The target is a glyoxalase/fosfomycin resistance/dioxygenase domain-containing protein.

Target sequence: MGFSLFINFDGDCRQAVDFYAHAFDSEVQGLMTFSEMPPDPTYVVSEEDRDKVMYCSMMIGGTNVMFSYVPSGMPFTRGNSISPVVSMKKDADVSRAFDRLKAGGTVDMELQTTFWSPLYGMVTDRFGVSWQLMIDE

Starting minibinder sequence: SEKEEKELMKVVFELFKQFFMQVNEKKLQGKLNEEILKELMKNLAEKLKKQGVDIDSKDFYEKVKKKFLN

Modelled complex:
């Protein structure tokens, strides 16, 4: 029982995963590519997809977050209706993650004091994922 | 048909993703071992077989074991 998050990508999953591992001082775990799946004539992995990320995960803010590439020819749409929130205990950790996430992205709200958090900010990263970062008191 | 092939591939990939989620969940709980991994692999193989996919699980099992068990 629990809640999990799976963030999908349509072309840049490996780049995104490396980016998030750096941004959050985390490590990629359990990375499996499509070419590592057992072969079967019923499903064929295209050459373009062979080295793409089938599955991996990392810890972000104490939560396990999972990632995968959406194979060629399958529909993919990234919207703006879901925004992961990462709460951390130290100002330095929030500031560092925010500064790293904003590289090549858009700052939607600069890190600032709000009535709900002493340090809060919003950023859409260069892959189009929208993050909220805040101090967890 | 091409539409049916795309739907099958989608189901197959989702079954693999669900398998990795289950393995990772057991690992994070500190409960993952060879017995549990073999059980999860058996369940995956059964679900794939219902879709007409028979996997040779030996090499795949060893790859998963290496990445998820110390």
């Amino acid at each position: 029982m629990g809640f999990s998050l799976f963030i999908n990508f349509d072309g840049d999953c490996r780049q995104a995963v490396d980016f998030y591992a750096h941004a959050f001082d985390s490590e990629v775990q359990g990375l499996m590519t499509f070419s590592e799946m057992p072969p079967d004539p019923t499903y064929v992995v295209s050459e373009e997809d062979r080295d793409k990320v089938m599955y991996c995960s990392m810890m972000i803010g104490g939560t396990n977050v999972m990632f995968s590439y959406v194979p060629s020819g399958m529909p993919f749409t990234r919207g703006n209706s879901i925004s992961p929130v990462v709460s951390m205990k130290k100002d330095a950790d929030v500031s560092r993650a925010f500064d790293r996430l904003k590289a090549g992205g858009t700052v939607d709200m600069e890190l600032q004091t709000t009535f709900w958090s002493p340090l809060y900010g919003m950023v859409t990263d260069r892959f189009g994922v929208s993050w909220q970062l805040m101090i967890d008191e | 048909s091409e539409k049916e092939e795309k739907e099958l591939m989608k189901v197959v990939f989702e079954l693999f993703k669900q398998f990795f989620m289950q393995v990772n969940e057991k690992k994070l709980q500190g409960k993952l071992n060879e017995e549990i991994l073999k059980e999860l692999m058996k369940n995956l193989a059964e679900k794939l077989k219902k879709q007409g996919v028979d996997i040779d699980s030996k090499d795949f099992y060893e790859k998963v074991k290496k990445k998820f068990l110390n």

All structures here are predicted, and every binding outcome is computed from their interfaces rather than measured.

## Candidate 1: F13L and F20W

Under F13L and F20W, predicted affinity for the target goes down. Both replacements sit in the binder's first helix. F13 lies against the target's F34, P71 and M74, and leucine trades P71 for M37. W20 keeps the target's M32 and Y55 and adds M54. Leucine may fill its hydrophobic site less well, or tryptophan may be too bulky, but paired changes cannot tell us which. The starting design remains the best so far.

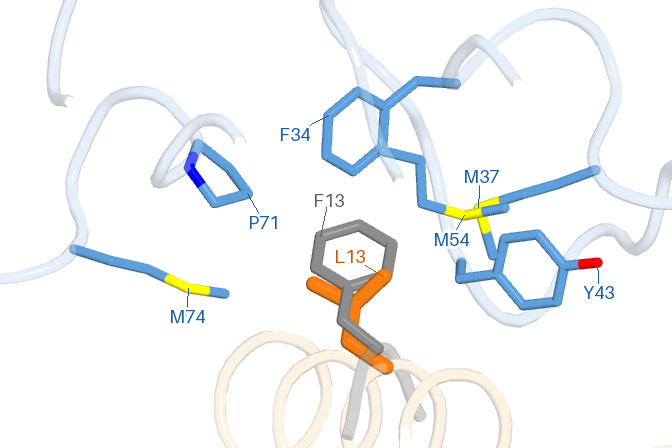
F13L beside the target's F34, M37, P71 and M74, with the old side chain in gray, the new one in orange and target residues in blue. Each close-up shows one of several predicted models, with close polar atoms joined by dashes; some don't hold up in repeat predictions, and the text doesn't count them.

## Candidate 2: F13Y and D54N

The F13Y and D54N variant should bind about as well as the starting design. Tyrosine preserves the ring's contacts, reaches the target's M54, and hydrogen bonds to its S68 and the backbone of Y69. In the binder's loop, N54 keeps the backbone hydrogen bond to the target's D40. New hydrogen bonds need not bring a gain, perhaps because polar groups must shed water to form them. Neither replacement is kept.

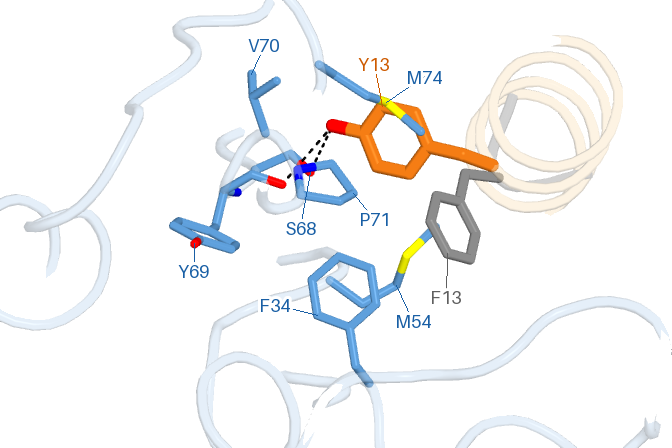
F13Y with the target's F34, M54, S68, Y69, P71 and M74.

## Candidate 3: F16I and L28H

For F16I and L28H, both in the first helix, the prediction is a probable impairment. F16 rests on the target's M37, P38 and M54, and the smaller isoleucine misses P38. Histidine at binder position 28 leaves the target's N64 for M59. Placing a more polar group against methionine could be unfavorable, though either replacement may be responsible. The starting design stays.

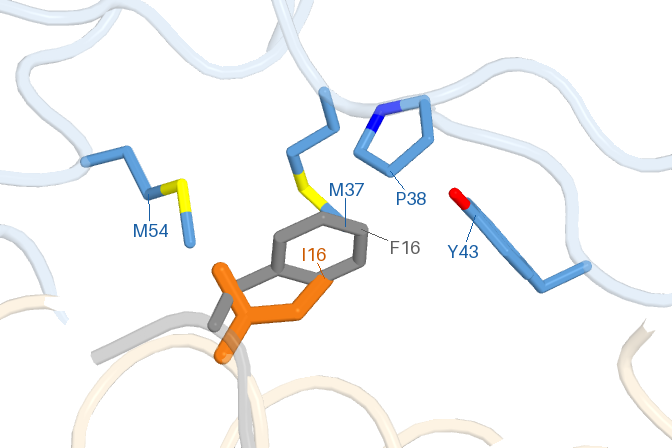
F16I near the target's M37, P38, Y43 and M54.

## Candidate 4: M9R and N24M

The modeled complex suggests that M9R and N24M, again in the first helix, tighten binding. M9 only grazes the target's Y43, V44 and M74, whereas arginine settles against Y43. N24 hydrogen bonds to the target's Y55 and N64; methionine gives up those bonds and lies against Q29. The binder's D54 also loses its backbone bond to the target's D40.

Arginine often sits well on an aromatic ring, and better packing plausibly outweighs the lost bonds. Both replacements enter the best design so far.

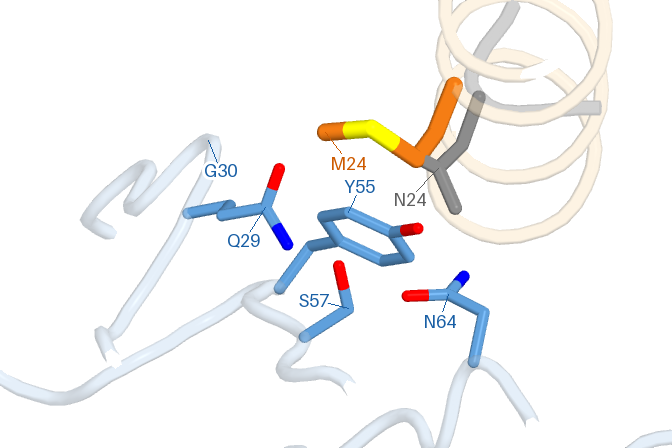
N24M among the target's Q29, Y55 and N64.

## Candidate 5: K10Y and D56L

Grafting K10Y and D56L onto the best design so far leaves its predicted grip about unchanged. In the first helix, tyrosine meets the target's M74 just as lysine does. In the loop, leucine only brushes the target's P38, like the aspartate before it. These positions seem too peripheral for added hydrophobic surface to matter, and the pair is dropped.

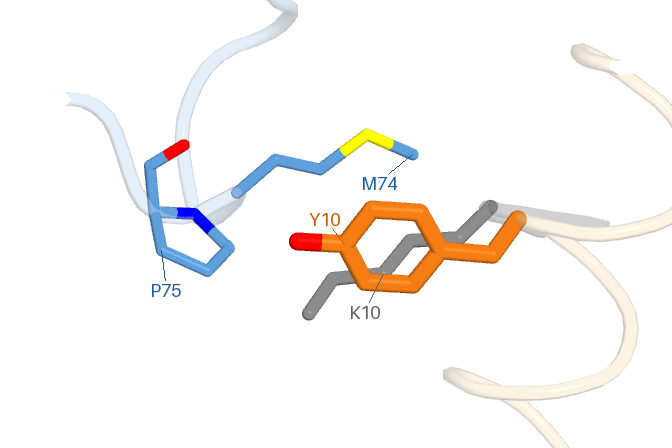
K10Y next to the target's M74 and P75.

## Candidate 6: K10D and L28R

Under K10D and L28R, computed affinity falls. D10 still touches the target's M74, while R28 keeps the target's N64 and adds M59, so the contacts offer no clear explanation. Histidine at position 28 also accompanies a decline in candidate 3, hinting that this spot prefers leucine to polar residues, although the charge reversal at position 10 could matter too. Neither change is retained.

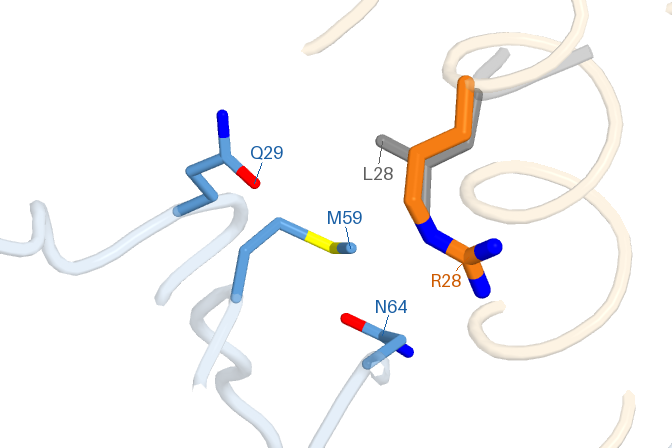
L28R with the target's Q29, M59 and N64.

## Candidate 7: F20L and I55L

The F20L and I55L variant is expected to match the best design so far. L20 holds the target's M32 and Y55 but lets go of M37, which the binder's F13 now touches. In the loop, L55 takes over isoleucine's contact with the target's P38. Both swaps preserve hydrophobic character, which may be why they are tolerated. They are not carried forward.

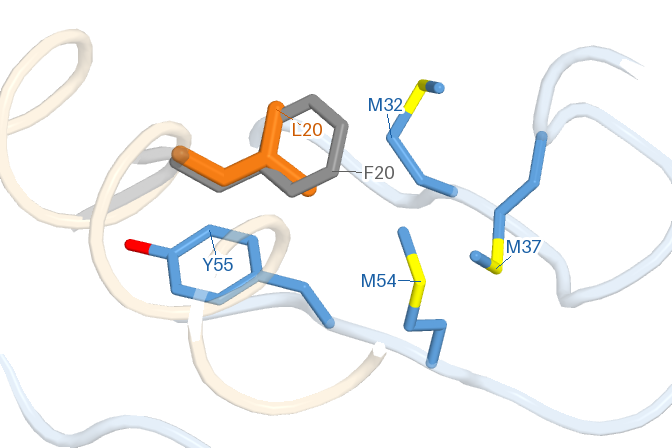
F20L against the target's M32, M37, M54 and Y55.

## Candidate 8: M21A and D54N

M21A and D54N together are a probable improvement in predicted binding. In the first helix, M21 presses on the target's M66, while alanine makes only glancing contact with M66 and Y55. Binder position 54 stays at the fringe of the target's D40.

The contacts do not explain the gain. Alanine favors helices and may relieve crowding, and asparagine removes a negative charge near an acidic residue. D54N appears in candidate 2 without benefit, but with a different partner, so the credit remains open. Both join the best design so far.

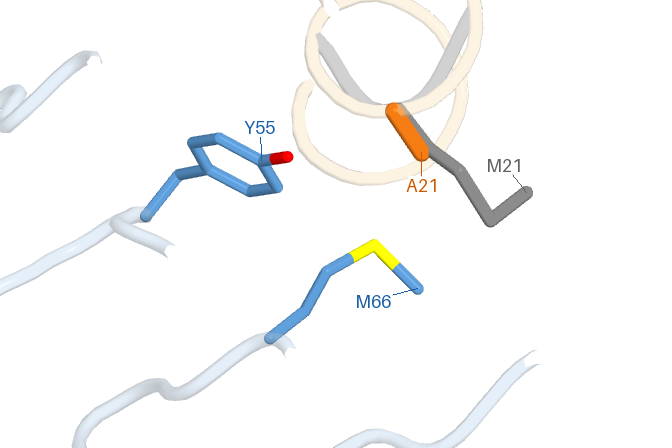
M21A facing the target's Y55 and M66.

## Candidate 9: F20W and A21F

The modeled complex suggests that F20W and A21F greatly loosen binding. W20 keeps the target's M32 and Y55 but leaves M37 and M54 for F6, C56, S57 and M66, and hydrogen bonds to the G30 backbone. F21 meets the target's S4 and M66. Meanwhile, the binder's F13 loses the target's F34 and M54. Adjacent bulky rings probably push the helix out of its seat, so a wider spread of contacts can signal a poorer fit. The pair is discarded.

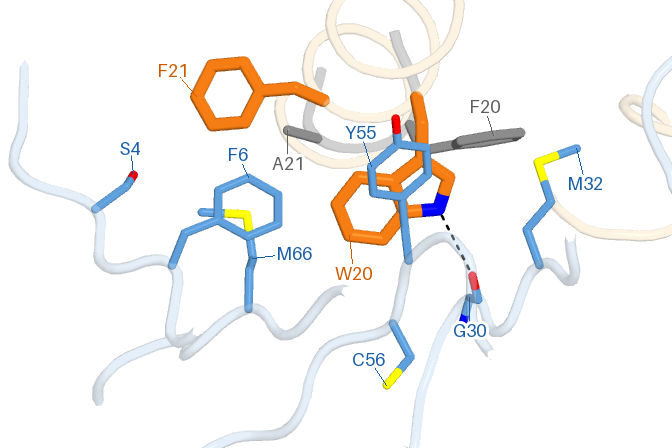
F20W and A21F with the target's S4, F6, G30, M32, Y55, C56 and M66.

## Candidate 10: F20I and V53Y

Grafting F20I and V53Y onto the best design so far is predicted to loosen its grip. I20 retains the target's M32 and Y55 but loses M37 and M54. In the loop, Y53 keeps the target's D40 and Y43 but loses T42. Leucine at position 20 has the same partners and is tolerated in candidate 7, so smaller size alone seems an unlikely cause. Isoleucine's branching near the backbone may suit the helix poorly, or tyrosine may crowd the loop. Neither is kept.

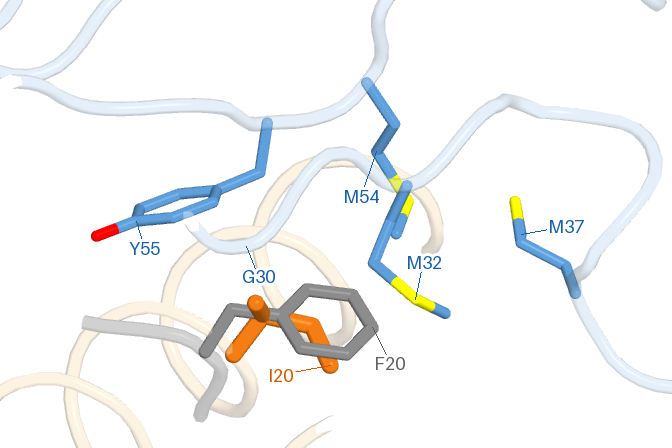
F20I near the target's M32, M37, M54 and Y55.

## Candidate 11: K17E and K67E

Under K17E and K67E, predicted affinity drops sharply. In the first helix, K17 lies along the target's F6 and M54; glutamate loses M54 and hydrogen bonds to S68. In the third helix, K67 contacts the target's G30, L31 and M32 and forms a salt bridge with E36. E67 hydrogen bonds to the G30 and L31 backbone but cannot form that bridge. The target carries many acidic residues, so repulsion from these charge reversals is a plausible cause. Both lysines stay.

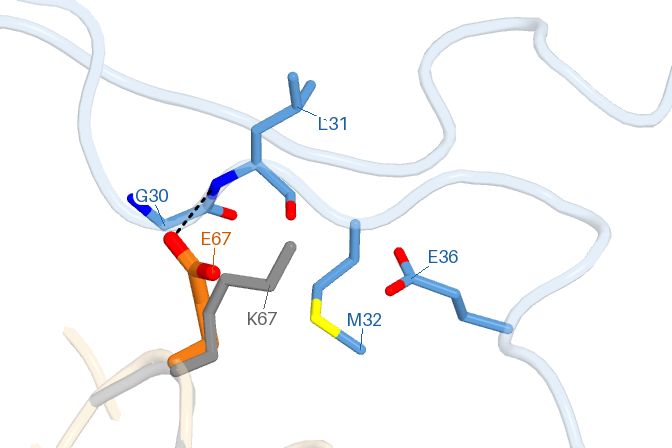
K67E beside the target's G30, L31, M32 and E36.

## Candidate 12: F13I and F16E

The F13I and F16E variant should bind about as tightly as the best design so far. I13 keeps the target's F34, P71 and M74 while losing Y43 and M54. E16 holds the target's M37 and exchanges P38 and Y43 for M54. The binder's K67 also loses its salt bridge.

The contacts do not explain why so much loss is tolerated. Still, the result suggests that neither ring is indispensable, and that losing P38 may not account for candidate 3. The pair is set aside.

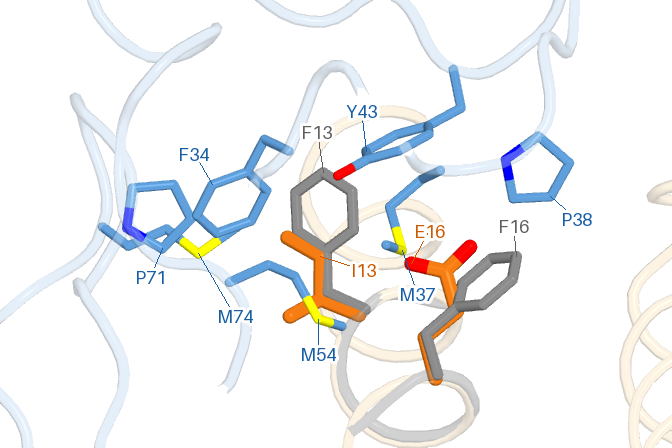
F13I and F16E with the target's F34, M37, P38, Y43, M54, P71 and M74.

## Candidate 13: V12A and F13W

For V12A and F13W, the computed verdict is a probable improvement. In the first helix, alanine maintains valine's contact with the target's Y43. W13 keeps the target's F34, P71 and M74, trades Y43 and M54 for N8, S68 and V70, and hydrogen bonds to S68. The binder's R9 gains a hydrogen bond to the target's S72 backbone, while K67 loses its salt bridge.

Tryptophan offers a broad hydrophobic face and a hydrogen bond donor, which seem to suit this partly polar site, and alanine may give it room. Both pass into the best design so far.

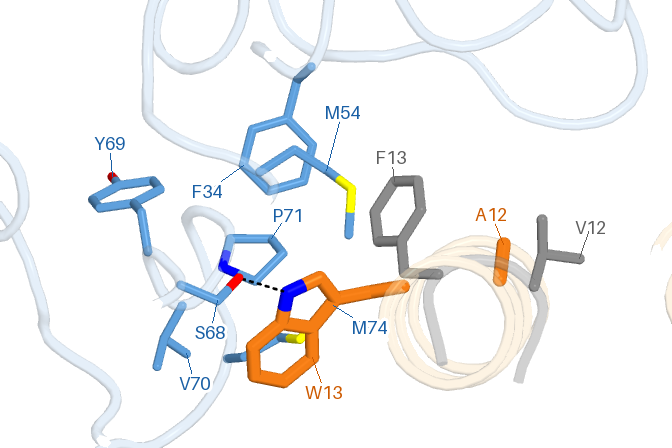
F13W and V12A near the target's F34, S68, V70, P71 and M74.

## Candidate 14: W13L and K67F

The modeled complex suggests that W13L and K67F weaken binding substantially. Of tryptophan's target partners, L13 keeps only F34, turning toward M37 and Y43 and losing the S68 hydrogen bond. F67 touches the target's L31 and M32 but cannot replace lysine's hydrogen bond to the L31 backbone. As in candidate 1, leucine misses the target's P71, which every other residue tried at position 13 reaches. That may matter, though both replacements could contribute. Neither is adopted.

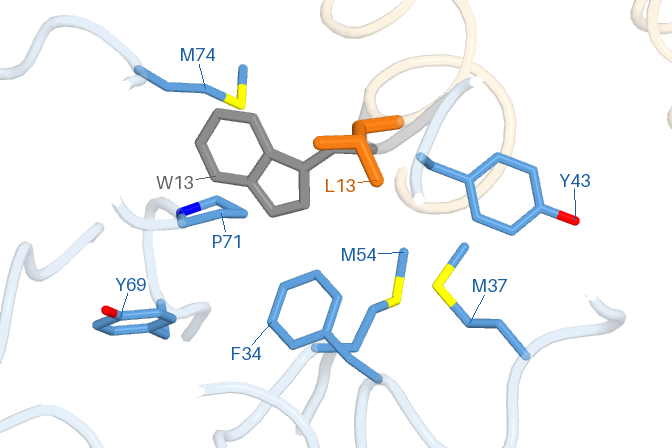
W13L among the target's F34, M37, Y43, P71 and M74.

## Candidate 15: L8R and F68L

Grafting L8R and F68L onto the best design so far is expected to loosen its grip markedly. In the first helix, R8 preserves leucine's contact with the target's T42. In the third, F68 covers the target's G30 and M32, whereas leucine scarcely reaches G30, and the neighboring K67 loses G30 too. Glycine leaves backbone exposed for a flat ring to lie on, so F68L is the likelier cause. K67 regains its salt bridge without rescuing the design, and the pair is dropped.

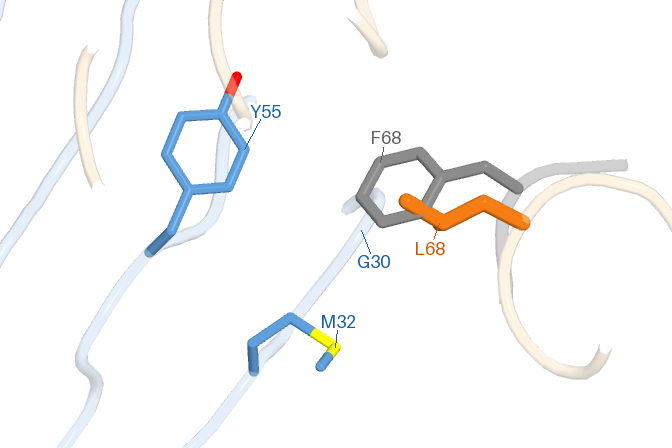
F68L with the target's G30, M32 and Y55.

## Candidate 16: F20Y and I55M

Under F20Y and I55M, modeled affinity falls steeply. Y20 keeps the target's M32, M54 and Y55 but loses M37, and M55 in the loop still meets the target's P38. Elsewhere, the binder's W13 and K17 slip off the target's S68, and F60 leaves M37. Tyrosine's hydroxyl finds no hydrogen bond partner on the target and may disturb this methionine-rich site, though the more flexible M55 could also play a part. The best design so far stands.

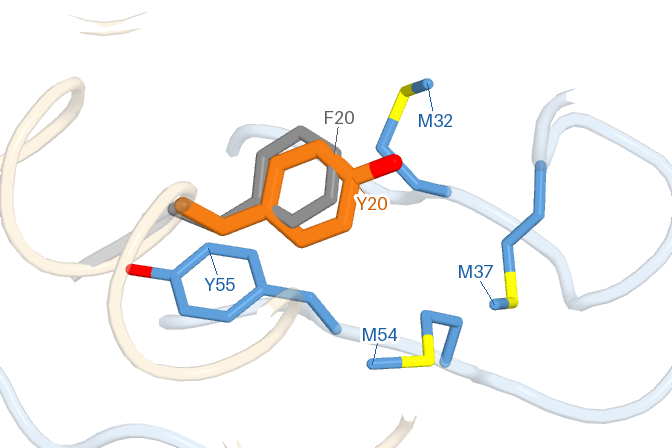
F20Y against the target's M32, M37, M54 and Y55.

## Candidate 17: F60V and K67Y

The F60V and K67Y variant should bind far less tightly than the best design so far. Its placement on the target is too uncertain for new contacts to be described. Before replacement, F60 covers the target's M37 and P38, and K67 lies against G30 and M32 while hydrogen bonding to the L31 backbone. Changing both may unseat the third helix. Neither is carried forward.

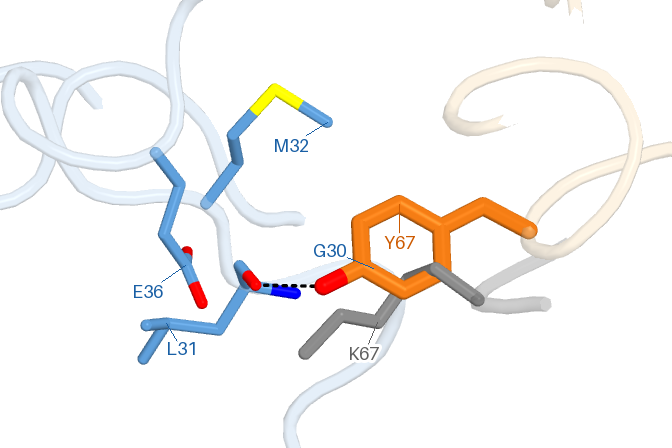
K67Y near the target's G30, L31, M32 and E36.

## What the predictions favor

The best design overall is candidate 13, carrying M9R, V12A, F13W, M21A, N24M and D54N. Its interface is confidently modeled, and it is predicted to bind far better than the starting design.

Final sequence: SEKEEKELRKVAWELFKQFFAQVMEKKLQGKLNEEILKELMKNLAEKLKKQGVNIDSKDFYEKVKKKFLN

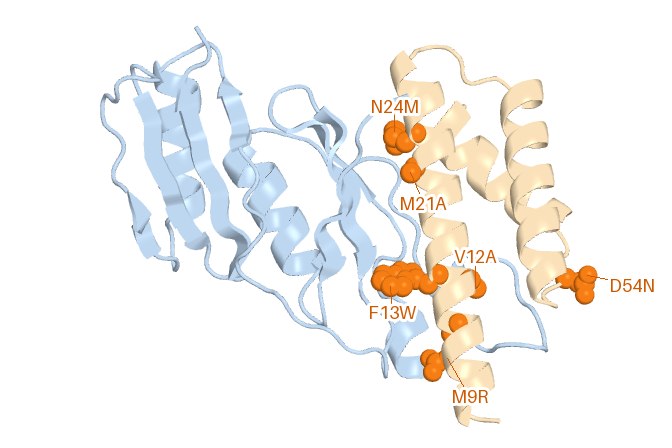
The final complex, with the target in pale blue, the binder in pale orange and side chains that differ from the start as orange spheres.

Because replacements always come in pairs, individual preferences remain inferences. The predictions favor a largely hydrophobic first helix face, with binder W13 spanning the target's F34, V70, P71 and M74 and bonding to S68, and F20 among M32, M37, M54 and Y55. They favor small side chains at binder positions 12 and 21, arginine at 9 against the target's Y43, methionine at 24 and leucine at 28. Positions 16 and 56 appear more forgiving.

In the loop, the favored design has compact hydrophobic residues at 53 and 55, with neutral N54 beside the target's D40. In the third helix, it keeps F60 over the target's M37 and P38, F68 over G30 and M32, and K67 bonded to the L31 backbone, though the salt bridge to E36 seems dispensable.

The predictions argue against leucine at binder position 13, rings larger than phenylalanine at 20, bulk at 21, polar residues at 28, reversing the charges at 17 and 67, and shrinking the rings at 60 and 68. Throughout, they favor side chains that fit without displacing their neighbors over those that merely add contacts.